The surface that the binder covered on its target, a SnoaL-like domain-containing protein, was formed mainly by two helical stretches. It combined hydrophobic side chains with several glycines, which leave the backbone exposed, and had acidic residues around its edges.

Target sequence: MAGSPTALDVARTYFDALAAKDFGTVAGLFAEEIAWHQPGDHQFSGVRHGSDAVGQMLGGMMTVSEGTFALELTGPLMVNGALVAAPIHFSGKREGASMSQDGVDVLRIDGDRVAEVWLYSSEPAAEDAFWGAG

Starting design, a 78-residue minibinder: HVESEAERRERIHARARASARDFYERFKDVDPDRLSASELRFLIAIAKEYAPYTPGDPEFRREYAAFIRELEEALRRK

A model of the two together, with the target as the first chain:
């Protein structure tokens, strides 16, 4: 009998789906009241609640980066209870600018869903400059 | 050759149109009634962020608008 997915399983599915731009699978992993924390001081910074706000953020990032925004795992997922720390690299290009840096996503898993996400960026000033105020 | 401002704008819009088309092609055949309200809200939000980049192709613009309407109708049925 198949067991329930672990926090590791949920996080792995999420990052694989995101890398493939499989936004249907990504959306299916979100808890109804998902909370999303973007660092810094730019147009996408702050806390967002709900799938619609997160979708608006992701869609905005894709359009601002002219379709080039990419995020990939750079090492193993690291689990502590319901929290998963993910070493990542993310990058993008836009008119007159590029960004490429390491970071960490921390995911709080609740059952089989992603309930909360925090991004930690290694070069937040570069991230602010890249995304801008809009 | 130095790219003019007009040429640069067209290049950016062409890339955005390609991204919007890729998104549409991935999801146009998904049955929206099989998606949850949360999934529909997420996809509608993404789709609307791409909508400004469809005006250069009237047929695609019409198809894309209809695609958004189908998702919104399915959300209303939840």
């Amino acid at each position: 009998m198949a067991g329930s997915p672990t926090a590791l399983d949920v996080a792995r599915t999420y990052f694989d789906a995101l890398a493939a731009k499989d936004f249907g699978t990504v959306a299916g992993l979100f808890a109804e009241e998902i909370a999303w924390h973007q660092p810094g001081d730019h147009q996408f910074s702050g806390v967002r609640h709900g799938s619609d706000a997160v979708g608006q953020m992701l869609g905005g990032m894709m359009t601002v980066s002219e379709g080039t925004f990419a995020l990939e795992l750079t090492g193993p997922l690291m689990v502590n209870g319901a929290l998963v720390a993910a070493p990542i690299h993310f990058s993008g290009k836009r008119e007159g600018a590029s960004m490429s840096q390491d970071g960490v996503d921390v995911l709080r898993i609740d059952g089989d869903r992603v309930a909360e996400v925090w991004l930690y960026s290694s070069e937040p000033a570069a991230e602010d400059a890249f995304w801008g105020a809009g | 050759h130095v790219e003019s401002e007009a040429e640069r704008r067209e290049r950016i819009h062409a890339r955005a149109r390609a991204s919007a088309r890729d998104f549409y092609e991935r999801f146009k055949d998904v049955d929206p009634d099989r998606l949850s309200a949360s999934e529909l809200r997420f996809l509608i939000a993404i789709a609307k962020e791409y909508a400004p980049y469809t005006p250069g192709d009237p047929e695609f613009r019409r198809e894309y608008a209809a695609f958004i309407r189908e998702l919104e109708e399915a959300l209303r049925r939840k």

Binder helix 2 lay across this surface, with its F42 among the target's hydrophobic residues. Helix 1 reached the target's F23 and the loop glutamates E66 and E95. All structures were computed, and every verdict on binding came from a prediction, not a measurement. Each mutant was made from the best design so far and compared with it; mutations always refer to the binder.

E49→D was predicted to impair binding. On helix 2, the glutamate had rested against target Q56, G59 and G60. Aspartate keeps the charge but is one methylene shorter, so reach may have mattered, although the mutant could not be placed reliably on the target.

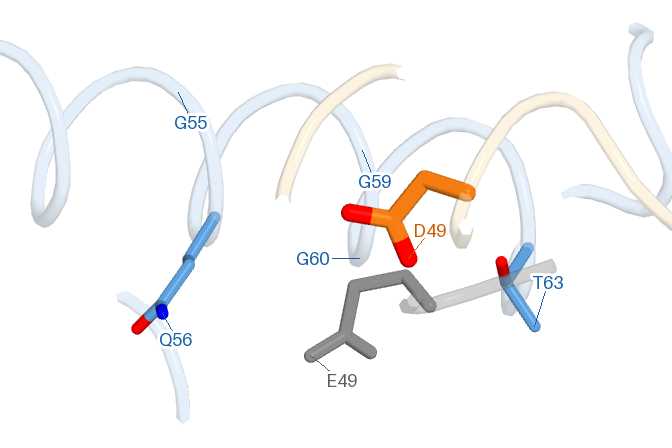
E49→D near target G55, Q56, G59, G60 and T63, with the old side chain gray, the new one orange and target residues blue. Dashes in these pictures mark polar contacts in a single prediction; some don't hold up in repeat predictions, and the text doesn't count them.

E49→K was disfavored by the calculation. Lysine offered length, but brought the opposite charge to target Q56 and the nearby glycines. No dependable complex emerged, which suggested that a long side chain was not sufficient here.

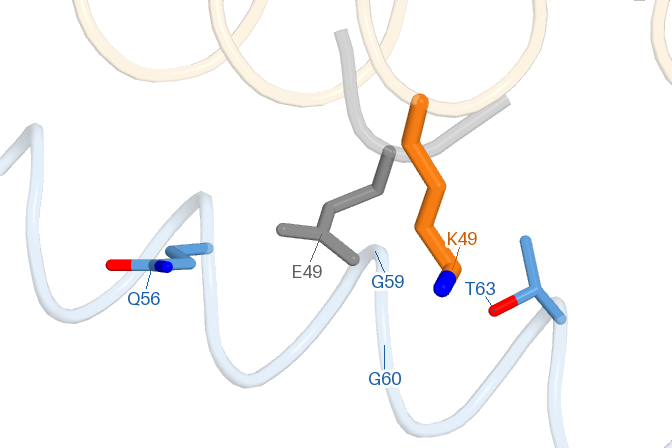
E49→K, overlaid on the earlier pose, near target Q56, G59, G60 and T63.

With R8→A + A45→L, the modelled interface deteriorated. Binder R8 on helix 1 had formed a salt bridge with target E95, while A45 on helix 2 had fitted against target D52, G55 and Q56. Either the lost charge or the added bulk could have been responsible, and the uncertain model did not distinguish them.

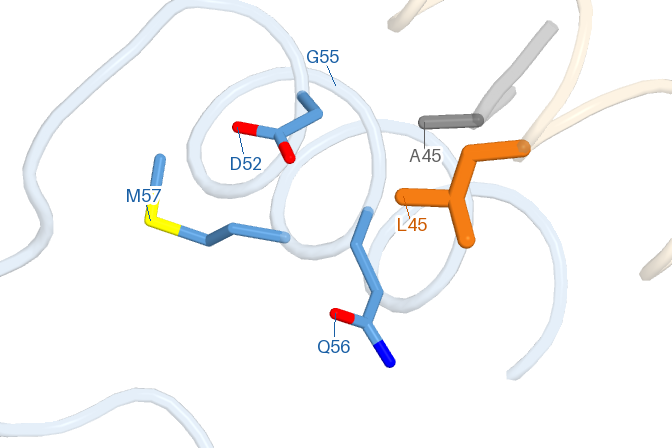
A45→L, overlaid on the earlier pose, near target D52, G55, Q56 and M57.

The pair L43→K + Y53→I was predicted to impair binding. These helix 2 residues had touched target F23 and T63, respectively. A charge beside a phenyl ring is plausibly costly, as is a shorter reach toward the threonine, but the mutant had no settled position from which to judge.

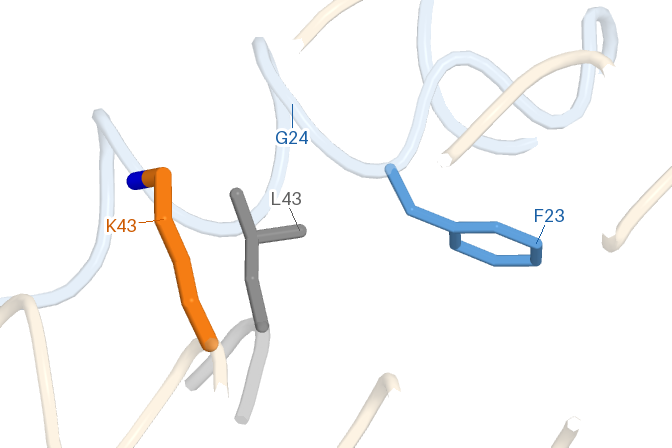
L43→K beside target F23 and G24.

E39→H was disfavored by the calculation. The glutamate, early in helix 2, had lain against target A27 and G28. A rigid imidazole may have fitted these small residues less well than a flexible acidic chain, though its contacts remained undefined.

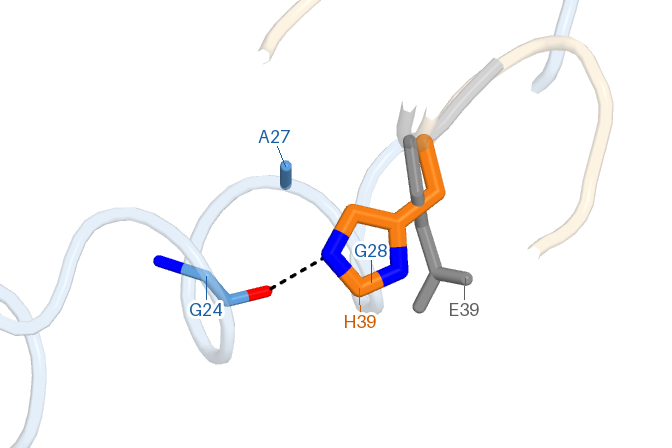
E39→H beside target G24, A27 and G28.

F42→G made the modelled interface deteriorate. The binder's ring had nestled among target F23, V26, A27, F30, S51, V54 and G55, bridging both helical stretches. Glycine presumably left that space empty and loosened helix 2, and no convincing bound arrangement remained.

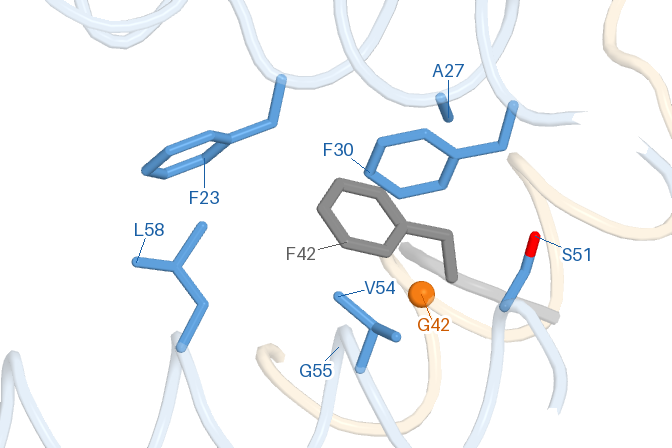
F42→G, overlaid on the earlier pose, among target F23, A27, F30, S51, V54, G55 and L58.

Y53→E was probably disfavored by the calculation. The tyrosine had leaned on target T63, whose methyl group may suit an aromatic ring better than a carboxylate. Where the glutamate would sit was unresolved.

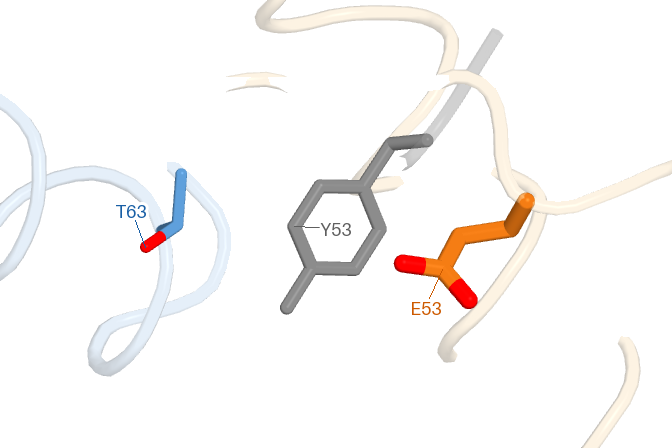
Y53→E, overlaid on the earlier pose, beside target T63.

For E49→L, the prediction was impaired binding. Leucine put a branched, nonpolar group where glutamate had met target Q56, G59 and G60, and the binder's placement was unreliable. Together with aspartate and lysine, it suggested that this position needed both glutamate's length and its chemistry.

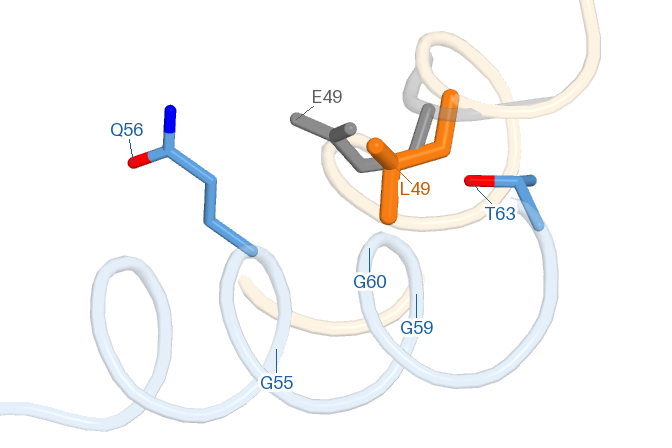
E49→L, overlaid on the earlier pose, near target G55, Q56, G59, G60 and T63.

R15→K + A45→G was disfavored by the calculation. Binder R15 on helix 1 had made a salt bridge with target E66. Lysine kept the charge but changed its geometry, while glycine removed the methyl group facing target D52, G55 and Q56. Without a trustworthy complex, neither mutation could be singled out.

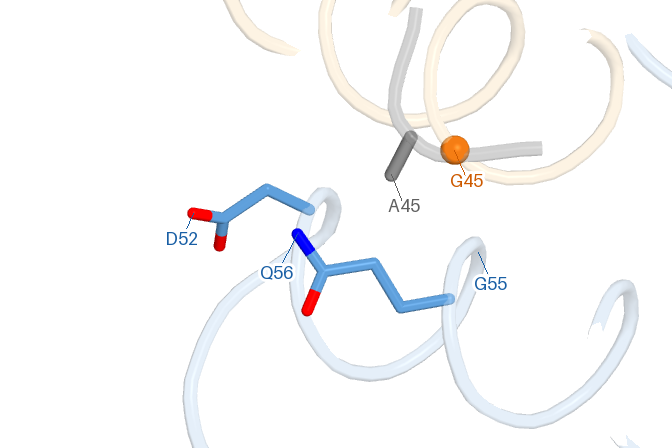
A45→G beside target D52, G55 and Q56.

R15→P + A45→G left predicted binding about the same and was not carried forward. Proline cannot form a salt bridge with target E66 and usually strains a helix, yet with the same glycine at binder position 45 it fared better than lysine had. The model was too uncertain to show why.

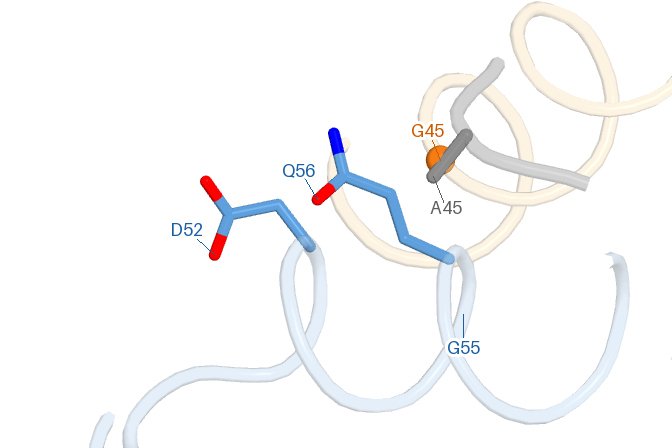
A45→G with target D52, G55 and Q56.

E39→L + A45→Y was predicted to impair binding. On helix 2, leucine removed the charge beside target A27 and G28, and tyrosine put a large ring where a methyl group had met target D52, G55 and Q56. Crowding was a plausible cause, but the two mutations came together and the binder's position was left in doubt.

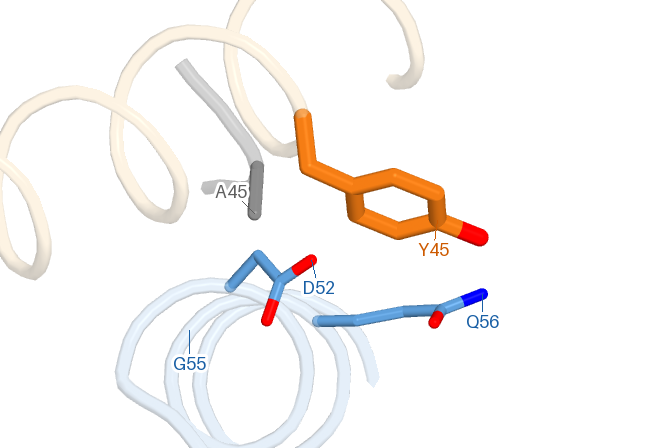
A45→Y, overlaid on the earlier pose, near target D52, G55 and Q56.

After F23→R, the modelled interface deteriorated. The binder's F23, on helix 1, had packed against the target's own F23. Replacing that aromatic pairing with a charged group probably cost hydrophobic contact, although no firm position was found for the mutant.

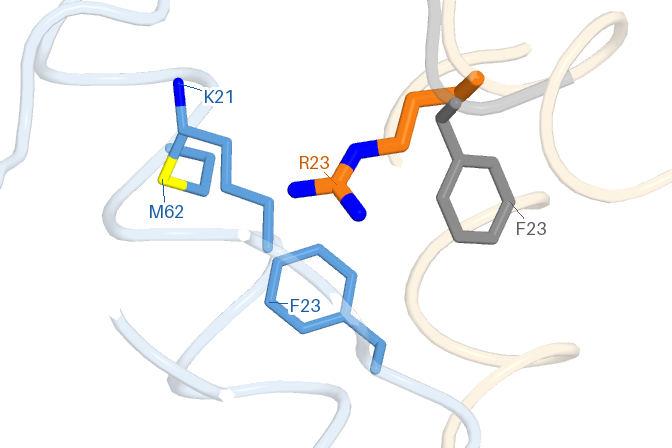
F23→R, overlaid on the earlier pose, near target K21, F23 and M62.

R15→P + A66→R was strongly favored by the calculation and became the best design so far. On helix 1, proline still touched target E66 but gave up the salt bridge, and binder I12 lost its contact with the same glutamate. Meanwhile, binder R11 gained a salt bridge with target E95. Binder position 66, on helix 3, made no lasting contact with the target as either alanine or arginine.

Proline may have shifted helix 1, and the new arginine may have restored positive charge to a binder facing an acidic target. These contacts did not explain so large a gain, however, and neither mutation was tested alone.

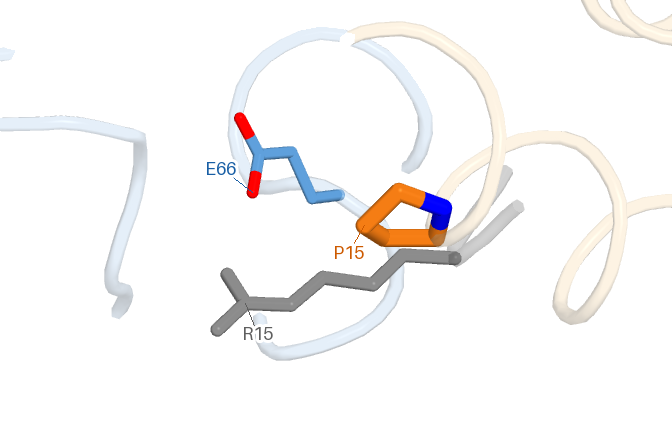
R15→P beside target E66.

With L43→F + E49→Q, the modelled interface deteriorated. On helix 2, phenylalanine kept the contact with target F23 and added G24, while glutamine touched target G60 as well as the Q56 and G59 that glutamate had reached in this design. Elsewhere, binder F27 lost target G24, binder R41 lost a salt bridge with target E32, and binder F42 lost target V26. The local gains may therefore have come at the expense of the overall fit, though neither mutation could be blamed individually.

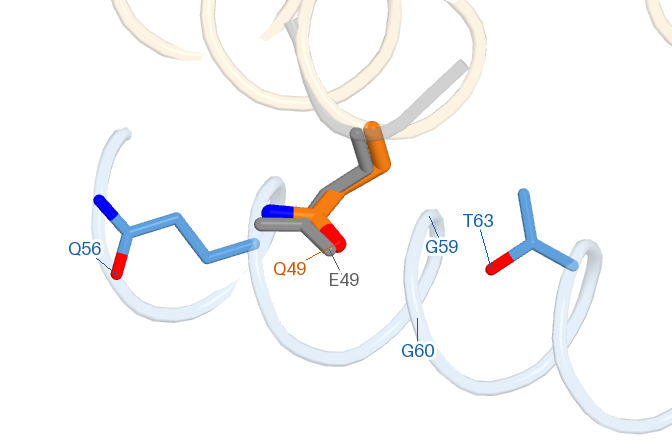
E49→Q near target Q56, G59, G60 and T63.

E39→L, this time alone, was predicted to impair binding severely. The glutamate had still rested against target A27 and G28, and with leucine the binder could no longer be located with confidence. Since histidine had also been disfavored, the position seemed to prefer a slender acidic side chain, although the contacts showed no charged partner to account for it.

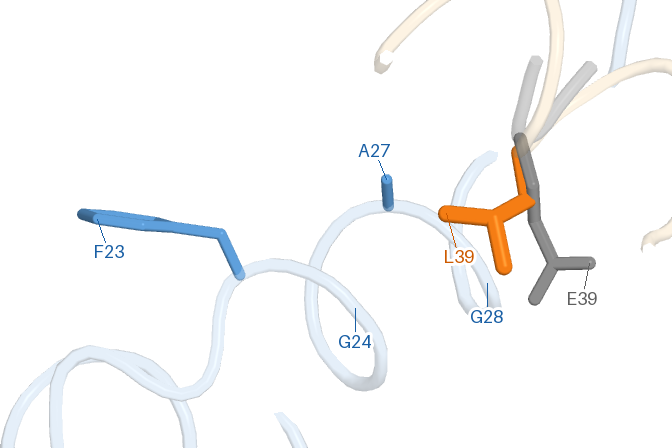
E39→L beside target F23, G24, A27 and G28.

F42→M was strongly disfavored by the calculation. The phenylalanine had filled the pocket between the target's two helical stretches, in this design reaching target L58 as well. Methionine is hydrophobic too, but narrower and more flexible, and it yielded no reliable complex. Taken with the glycine result, this suggested that the pocket needed the size and shape of the ring.

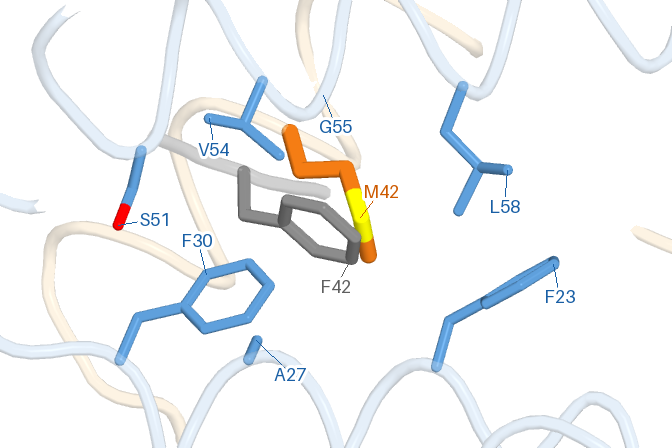
F42→M, overlaid on the earlier pose, among target F23, A27, F30, S51, V54, G55 and L58.

With A16→I, the modelled interface improved greatly, and the mutation was carried forward. The alanine, on helix 1, had made no consistent contact with the target, whereas isoleucine reached target T63 and E66. The larger nonpolar side chain probably filled a gap at the edge of the interface, where the threonine's methyl group and the glutamate's methylenes offered surface to pack against.

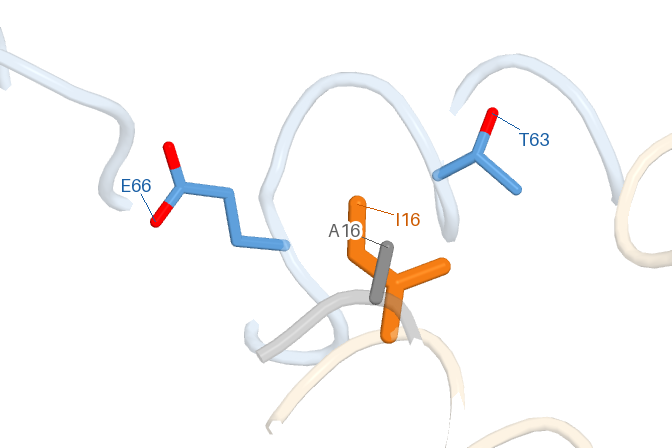
A16→I beside target T63 and E66.

F27→L was predicted to improve binding and joined the best design so far. On helix 1, the phenylalanine had lain against target G24, which leucine only grazed. On helix 2, however, binder S38 gained a backbone hydrogen bond with target S51, and binder L43 came into contact with target A27. Trimming one side chain may have let the neighboring helix settle more closely.

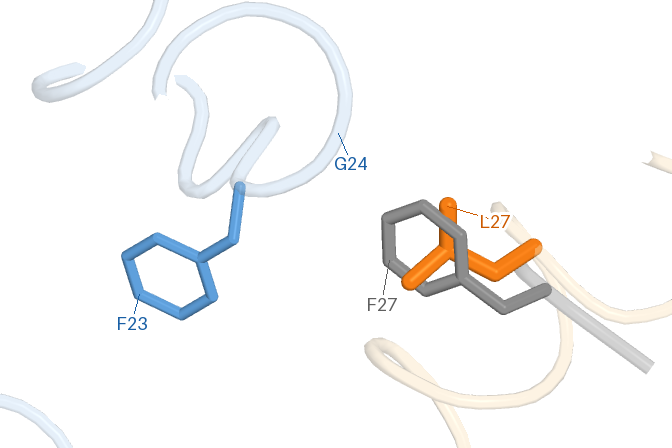
F27→L beside target F23 and G24.

P15→R + R26→Y made no appreciable difference to predicted binding, and the pair was not kept. Both positions lay on helix 1. Proline had merely brushed target E66 and G67, while arginine formed salt bridges with target E66 and E95. Binder R26 had hydrogen-bonded to the backbone of target A20 and touched K21, whereas tyrosine rested against target D22 instead. A gain at one position may have offset a loss at the other, or neither may have mattered much.

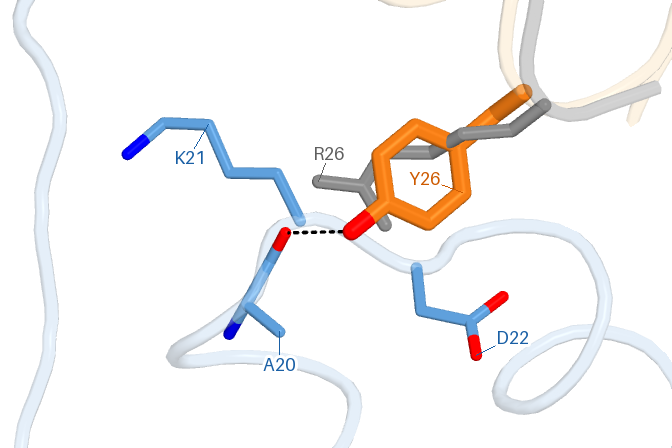
R26→Y near target A20, K21 and D22.

The best design overall carried R15→P + A16→I + F27→L + A66→R. It was strongly favored by the calculation over the starting design, and its interface was modelled with confidence.

Final sequence: HVESEAERRERIHAPIRASARDFYERLKDVDPDRLSASELRFLIAIAKEYAPYTPGDPEFRREYARFIRELEEALRRK

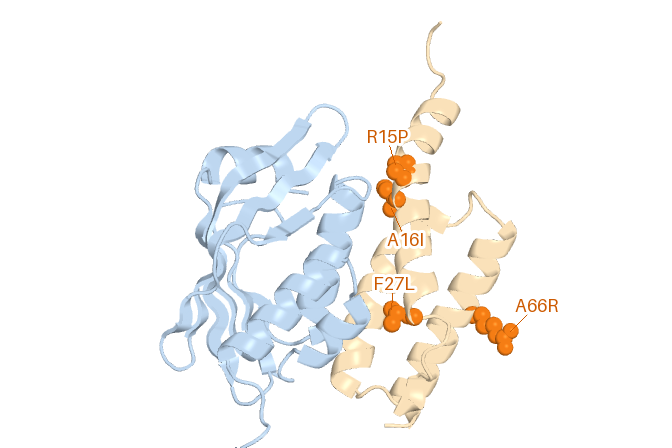
The whole final complex, with the target pale blue, the binder pale orange and the side chains that differ from the start as orange spheres.

Against this target, the predictions favored an interface carried by binder helix 2. At its center they preferred phenylalanine at position 42, filling the hydrophobic pocket, with the binder's nonpolar F23, L43 and I46 gathered around target F23. Where the helix crossed the target's glycines, they favored glutamate at binder positions 39 and 49, and a small alanine remained at 45. Binder Y50 and Y53 covered target T63, joined from helix 1 by isoleucine at 16, while leucine suited position 27 better than phenylalanine. Around the rim, binder R8 and R11 paired with target E95, and binder R41 with target E32. Proline at binder position 15 and arginine at 66 were favored as a pair, for reasons that remained unclear.

The predictions argued against replacing the ring at binder position 42, exchanging the glutamate at 39 or 49, and putting a charge at 23 or, probably, at 53. Bulky residues at 45, and lysine or phenylalanine at 43, also looked best avoided, although each was seen only alongside another mutation.